Side-chain changes in a nanobody directed at an ABM domain-containing protein

The starting design was a nanobody (VHH) modelled against an ABM domain-containing protein from Pseudomonadota, which it met with its CDR2 and CDR3 loops and the neighbouring framework. All structures and outcomes described here came from computation, and none was measured in the laboratory.

Target sequence, possibly one domain of the protein: MKPVVRVSILRCAPEHFAELRQMAAEADSVLRPGIEAMDGLLSFYFGADEATSSLTNVSLWTSLEAAKQLDTFQPMLDLGKPFIAKGATFERPIMNYATLWQLKGSASFDEAAS

Starting nanobody: EVQLVESGGGLVQPGGSLTLSCAASGFTFSDYTMAWYRQAPGKKRELVAGIDDKGDTFYMDSVKGRFTISRDNAKNSVYLQMNSLRAEDTAVYYCAAIRRLGGKSRKYWGQGTLVTVSS

Co-folded model of the target and the binder:
């Protein structure tokens, strides 16, 4: 079976973007342990684009059922509240794409040992 | 040599309470995220709750407010206090130890303990 791509997009006013980007960057420690515990996770990205004042969560899962675990993960639900309080809006619905084809790249992106 | 041994499962009525325990050996317990999973008949195993090496907890929304996870690093043990139990909580509950090293995760499993919520 081919993986499922989950995409969630959050948009905000430009004047709020820097704060919301920082909140998303700091969410790593709150979200990481639980997301790593989920069965079926293949990769997970939380990204930001200043030009469009948007944040995105993109993740790759072994199945649709696996991807939907994020929909019921309380730390993710709790994270959304302060974003909304600062005037951000989530694009709905959250999209779950069936993969039509995929390519595994050969490059690596490694963090230098500290 | 890694062992995770769950205990505390049993038959309870709806609305009842139960405490599950998981005793660990064979690894440095304080370095691991500990988590509980459950598998109901005919369903895939699902995450329930976890507690990381710093003691911070996380829950799935179906159990938040009813279940409480805790750990005792001196006893190499993790616990799941389950309150306000419902028929939907009936499952085999598994303890797991999870550690991420260098971008990889390693997961060890217990054998499971059965919880049945039935009137």
């Amino acid at each position: 079976m081919k993986p499922v791509v989950r995409v969630s997009i959050l948009r905000c006013a430009p004047e709020h973007f820097a704060e919301l980007r920082q909140m998303a960057a700091e969410a790593d420690s709150v979200l990481r342990p639980g997301i790593e515990a989920m069965d079926g996770l293949l990769s997970f990205y939380f990204g930001a684009d200043e030009a469009t004042s948007s944040l995105t969560n993109v993740s790759l899962w072994t199945s649709l059922e696996a991807a939907k675990q994020l929909d019921t993960f309380q730390p993710m639900l709790d994270l959304g509240k302060p974003f909304i309080a600062k005037g951000a809006t989530f694009e709905r619905p959250i999209m779950n794409y069936a993969t039509l084809w995929q390519l595994k790249g050969s490059a690596s992106f490694d963090e230098a040992a500290s | 040599e890694v062992q995770l041994v769950e205990s505390g499962g049993g038959l309870v009525q709806p609305g009842g309470s139960l405490t599950l325990s998981c005793a660990a050996s064979g690894f440095t317990f304080s370095d691991y995220t500990m988590a509980w999973y459950r598998q109901a008949p005919g369903k895939k195993r699902e995450l329930v709750a976890g507690i990381d090496d710093k003691g911070d907890t996380f829950y799935m929304d179906s159990v938040k407010g009813r279940f409480t996870i805790s750990r005792d690093n001196a006893k190499n043990s993790v616990y799941l206090q389950m309150n306000s139990l419902r028929a939907e909580d009936t499952a085999v509950y598994y303890c797991a130890a999870i550690r991420r090293l260098g971008g990889k995760s390693r997961k060890y499993w217990g054998q499971g303990t059965l919880v049945t919520v039935s009137s």

Residues are numbered sequentially along each chain, without an antibody numbering scheme. One part of the target site comprised helical Pro33, Gly34, Glu36 and Ala37, followed by Met38 and Asp39 in a loop. The other was a mostly helical stretch from Glu65 to Leu77. The binder's Phe58 spanned the two. Binder Tyr37, Leu47 and Ile98 gathered around target Ala37, while binder Arg45, Arg100 and Lys107 paired with the nearby acidic residues. Binder residues 59 to 61 lay along target Thr72 to Gln74.

Each round altered the binder and was judged against the reference, the best design up to that point.

1. Asparagine in place of Arg100 gave a large predicted loss. In CDR3, Arg100 had rested against target Glu36 and formed a salt bridge with it, though close to the like charge of target Arg32. The variant could not be placed reliably, which suggested that the bridge was worth more than any relief from repulsion.

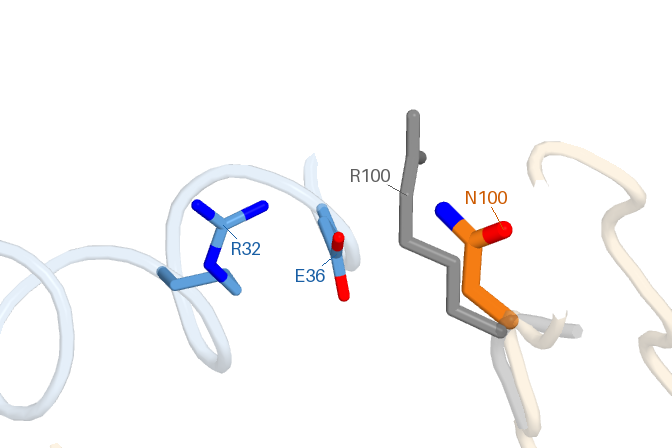
Asparagine in place of Arg100 near target Arg32 and Glu36, with the old side chain gray, the new one orange and target residues blue. In every panel, a dashed line is a polar contact in that particular model; the description keeps to bonds found in a majority of the models.

2. Leucine in place of Thr33, with serine in place of Phe58, led to a large predicted loss. Binder Thr33, in CDR1, had only grazed target Pro33, whereas Phe58, in CDR2, had covered target Pro33, Gly34, Ala37, Phe73 and Pro75. No dependable pose emerged. A small polar serine would cover that nonpolar patch poorly, although the two changes were not separated.

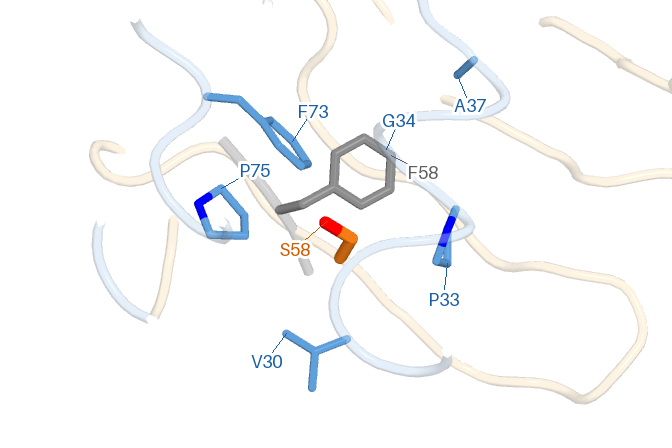
Serine in place of Phe58, with target Pro33, Gly34, Ala37, Phe73 and Pro75.

3. With asparagine in place of Thr33 and leucine in place of Tyr59, the predicted loss was large. Tyr59, in CDR2, had shared a backbone hydrogen bond with target Gln74, and Thr33 had made little contact. Leucine can offer the same backbone groups, so the earlier contacts did not explain why the variant's position became uncertain.

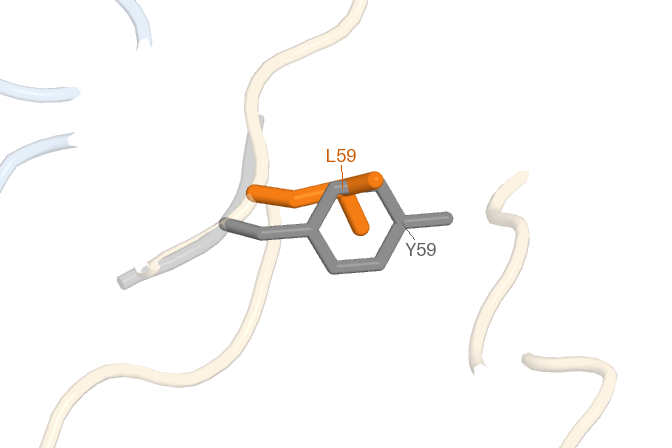
Leucine in place of Tyr59, with no target residue near enough to show.

4. Valine in place of Phe58 and leucine in place of Tyr59 produced a large predicted loss. The complex had no trustworthy arrangement. Valine is hydrophobic but probably too short to reach from target Pro33 to Phe73 as the ring had, and the change at binder position 59 may have added to the cost.

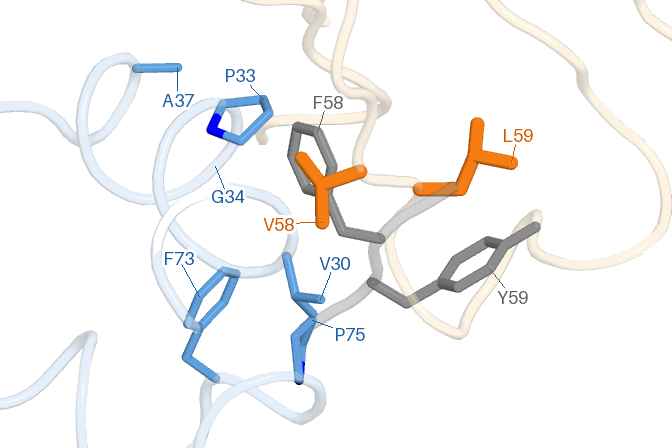
Valine in place of Phe58 and leucine in place of Tyr59, near target Pro33, Ala37, Phe73 and Pro75.

5. This round put methionine in place of Phe58 and lysine in place of Tyr59, for a large predicted loss. Two rigid rings, one of them spread over the target's nonpolar patch, gave way to flexible chains, and no convincing pose remained. Length alone seemed a poor substitute for aromatic shape in this pair.

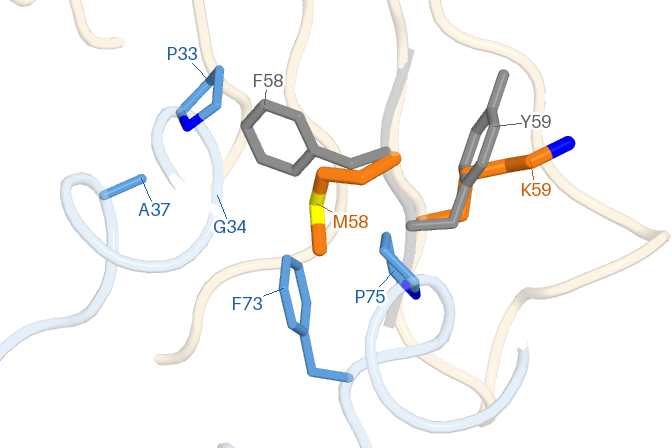
Methionine in place of Phe58 and lysine in place of Tyr59, overlaid on the earlier pose beside target Pro33, Phe73 and Pro75.

6. Leucine in place of Asp52, together with serine in place of Phe58, brought a large predicted loss. Both original CDR2 residues had touched target Pro33, and their replacements could not be located with confidence. Whatever leucine offered the proline, it did not rescue a design lacking the phenyl ring.

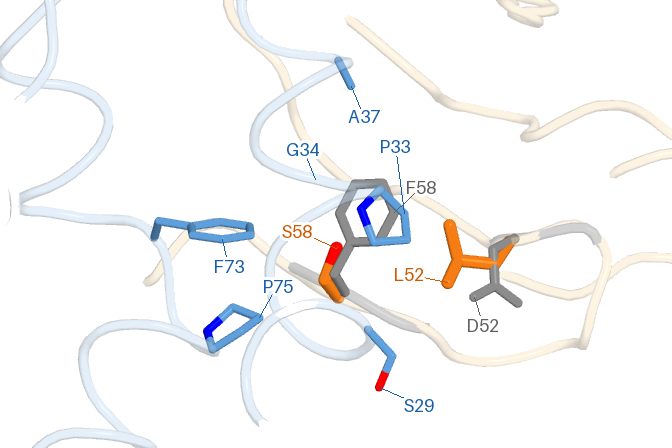
Leucine in place of Asp52 and serine in place of Phe58, overlaid on the earlier pose beside target Ser29, Pro33 and Phe73.

7. Phenylalanine in place of Tyr59 and arginine in place of Ser105 yielded a predicted gain, and both entered the reference. Phe59 kept the backbone bond to target Gln74. In CDR3, Ser105 had made no lasting contact, but Arg105 hydrogen-bonded to the backbone of target Glu36 and Met38 and formed a salt bridge with target Asp39, which binder Arg45 gave up. Arginine suits the exposed carbonyls at a helix end, making it a plausible, though unisolated, source of the gain.

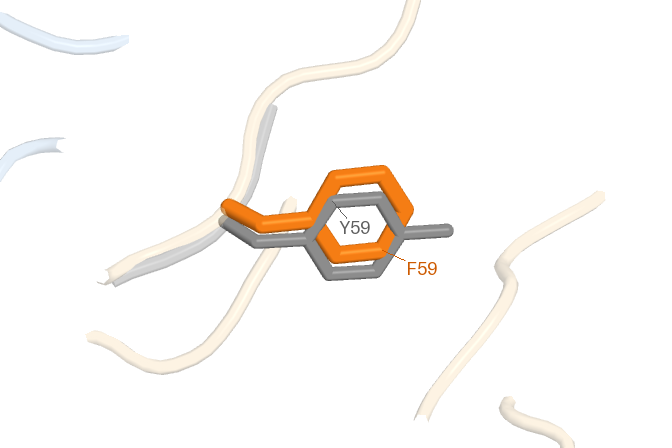
Phenylalanine in place of Tyr59, with no target residue near enough to show.

8. Leucine in place of Phe59 caused a large predicted loss. The backbone bond to target Gln74 survived, while binder Lys64 came near the like charge of target Lys81. The contacts at position 59 did not account for the result; an aromatic ring there may support the shape of the binder itself.

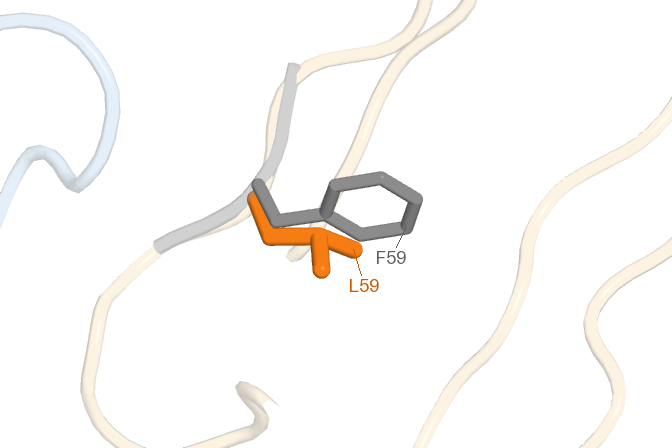
Leucine in place of Phe59, with no target residue within drawing range.

9. For leucine in place of Phe58 and phenylalanine in place of Lys107, the outcome was a large predicted loss. Lys107, in CDR3, had bonded to the backbone of target Ala37 and paired with target Asp39, neither of which a phenyl ring can do. The ring lying on target Pro33 and Phe73 was removed at the same time, and the pose was left unresolved.

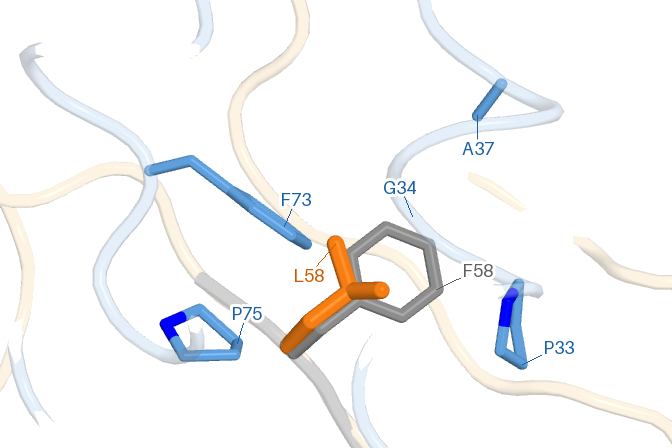
Leucine in place of Phe58, overlaid on the earlier pose beside target Pro33, Gly34, Ala37, Phe73 and Pro75.

10. Leucine in place of Phe59, combined with alanine in place of Arg100, resulted in a large predicted loss. Alanine could not maintain the salt bridge to target Glu36, and no reliable complex was obtained. Since Leu59 had been costly alone, the share owed to alanine was unknown.

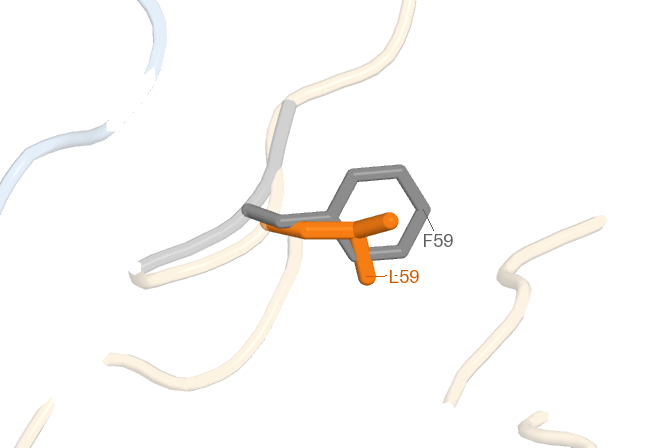
Leucine in place of Phe59, overlaid on the earlier pose, with no target residue near enough to show.

11. Tyrosine in place of Asp52 registered a large predicted loss. It still lay against target Pro33, but binder Phe58 lost contact with target Ala37, and binder Met60 with target Thr72. Binder Arg105 settled against target Glu36 and gave up its salt bridge to Asp39. The bulky ring may have nudged the whole interface out of register.

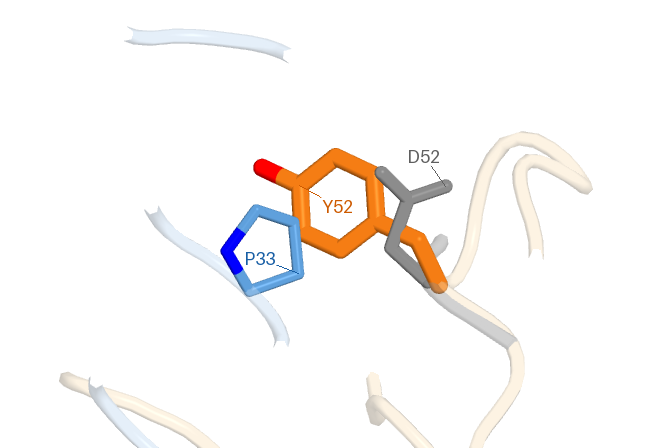
Tyrosine in place of Asp52, beside target Pro33.

12. Valine in place of Ile98 and tyrosine in place of Arg105 gave a predicted loss. Val98, in CDR3, still touched target Ala37, although binder Leu47 shifted from that residue to target Met38. Tyr105 retained the hydrogen bond to the backbone of target Glu36, but neither the bond to Met38 nor the salt bridge to Asp39. The thinner polar network was a likely cause, though valine may have contributed.

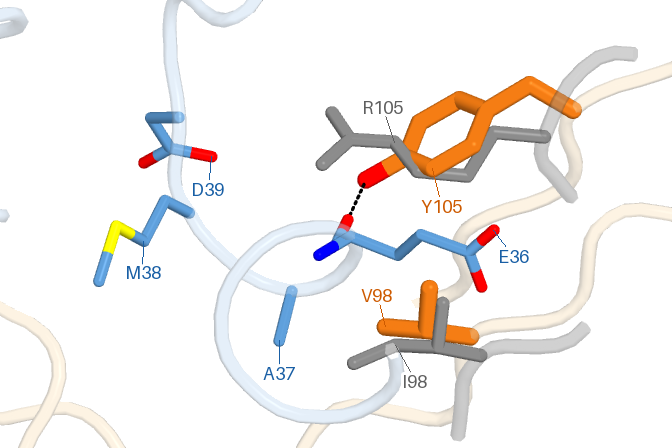
Valine in place of Ile98 and tyrosine in place of Arg105, with target Glu36, Ala37, Met38 and Asp39.

13. Arginine in place of Lys107 produced a predicted gain and was carried forward. The contacts were of the same kind as before: a hydrogen bond to the backbone of target Ala37 and a salt bridge with target Asp39. The broad guanidinium group, with donors on several nitrogens, may have served both partners with better geometry than a single amine.

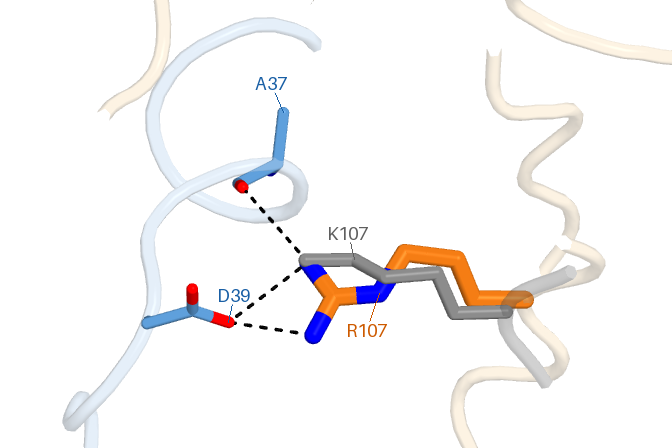
Arginine in place of Lys107, beside target Ala37 and Asp39.

14. With tryptophan in place of Phe58 and tyrosine in place of Arg107, a large predicted loss followed. The variant found no dependable seat on the target. Tyrosine lacked the charge that had paired with target Asp39, and tryptophan may have been too large for the patch around target Gly34, but either change could have been responsible.

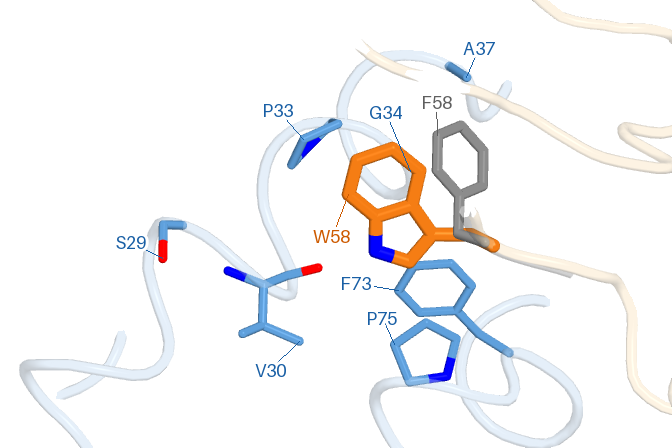
Tryptophan in place of Phe58, overlaid on the earlier pose beside target Val30, Pro33, Gly34, Phe73 and Pro75.

15. Leucine in place of Phe58 and isoleucine in place of Phe59 led to a large predicted loss. The original pair had covered the target's nonpolar patch and bonded to the backbone of its Gln74; the new pair left the pose in doubt. As both replacements were hydrophobic, this segment appeared to need ring shape as well as nonpolar character.

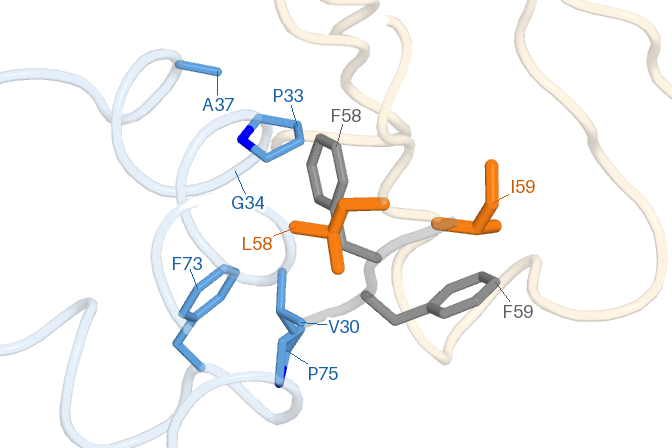
Leucine in place of Phe58 and isoleucine in place of Phe59, near target Pro33, Ala37, Phe73 and Pro75.

16. Threonine in place of Asp52, with isoleucine in place of Arg106, brought a predicted gain, and the pair joined the reference. Thr52 touched target Pro33 as aspartate had, and CDR3 position 106 made no persistent contact before or after. The contacts therefore left the gain unexplained. A small uncharged residue may be easier to bury against proline, or isoleucine may have influenced the loop's shape.

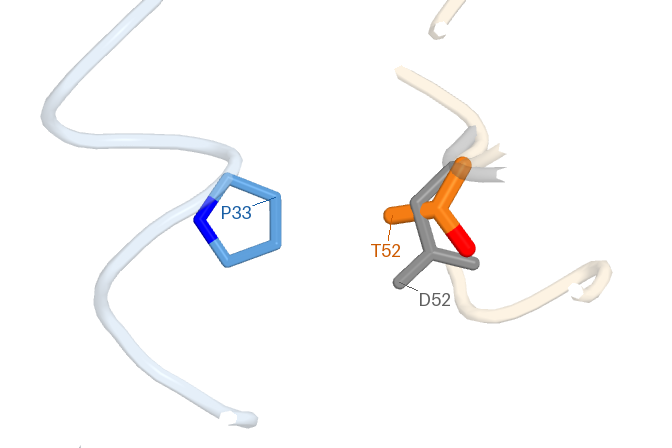
Threonine in place of Asp52, beside target Pro33.

17. Alanine in place of Arg107 meant a large predicted loss. The links from this position to target Ala37 and Asp39 disappeared, and binder Arg105 lost its hydrogen bond to target Met38. A new contact between binder Met60 and target Met38 did not compensate. Arg107 seemed both to hold the target and to help position Arg105.

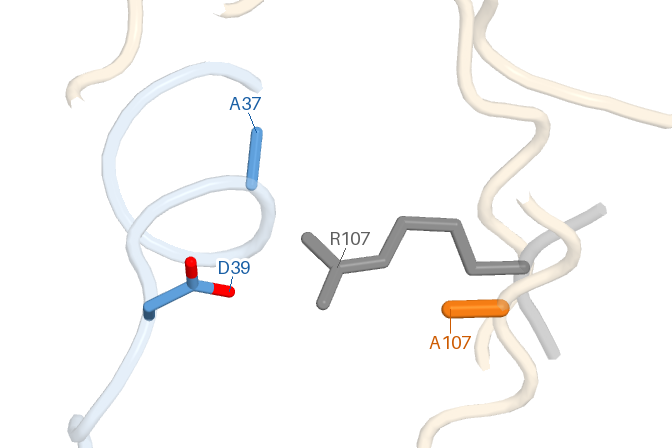
Alanine in place of Arg107, beside target Ala37 and Asp39.

18. Proline in place of Ile98 and aspartate in place of Arg105 yielded a large predicted loss. The original residues had together engaged target Glu36 through Asp39, whereas the variant could not be placed with any certainty. Aspartate would bring negative charge to an acidic surface, and proline could distort CDR3, but their effects were not distinguished.

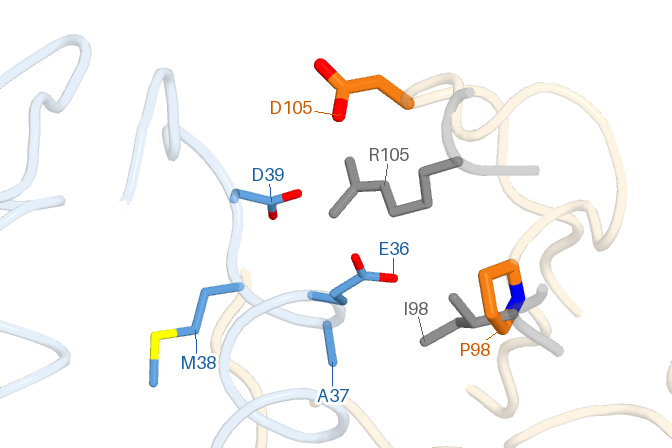
Proline in place of Ile98 and aspartate in place of Arg105, overlaid on the earlier pose beside target Glu36, Ala37, Met38 and Asp39.

The best design overall was the reference set in round 16, which differed from the start by Thr52, Phe59, Arg105, Ile106 and Arg107. It showed a large predicted gain over the starting design, and its interface was modelled with confidence.

Final nanobody: EVQLVESGGGLVQPGGSLTLSCAASGFTFSDYTMAWYRQAPGKKRELVAGITDKGDTFFMDSVKGRFTISRDNAKNSVYLQMNSLRAEDTAVYYCAAIRRLGGKRIRYWGQGTLVTVSS

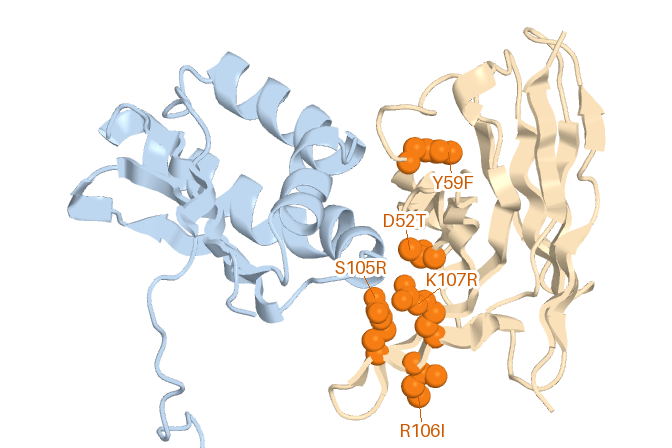
The whole final complex, with the target pale blue, the binder pale orange and the side chains that differ from the start as orange spheres.

The predictions favored a binder that met the target's nonpolar patch with an aromatic ring and its acidic helix end and loop with positive charge. In CDR2, this meant phenylalanine at 58, an aromatic residue at 59 and a compact residue such as threonine at 52. Every variant that replaced Phe58 fared much worse, although each carried a second change. In CDR3, it meant arginine at 100 for target Glu36, and arginines at 105 and 107 for target Asp39 and the adjoining backbone.

Around these, binder Tyr37, Leu47 and Ile98 met target Ala37, and binder Met60, Asp61 and Lys64 lined the second stretch of the site. In the final model, binder Lys44 and Arg45 formed salt bridges with target Glu65 and Asp39, respectively, though no framework position was varied. The predictions disfavored aliphatic replacements for the CDR2 rings, a bulky ring at 52, and designs with neutral or acidic side chains in place of the arginines at 100, 105 and 107.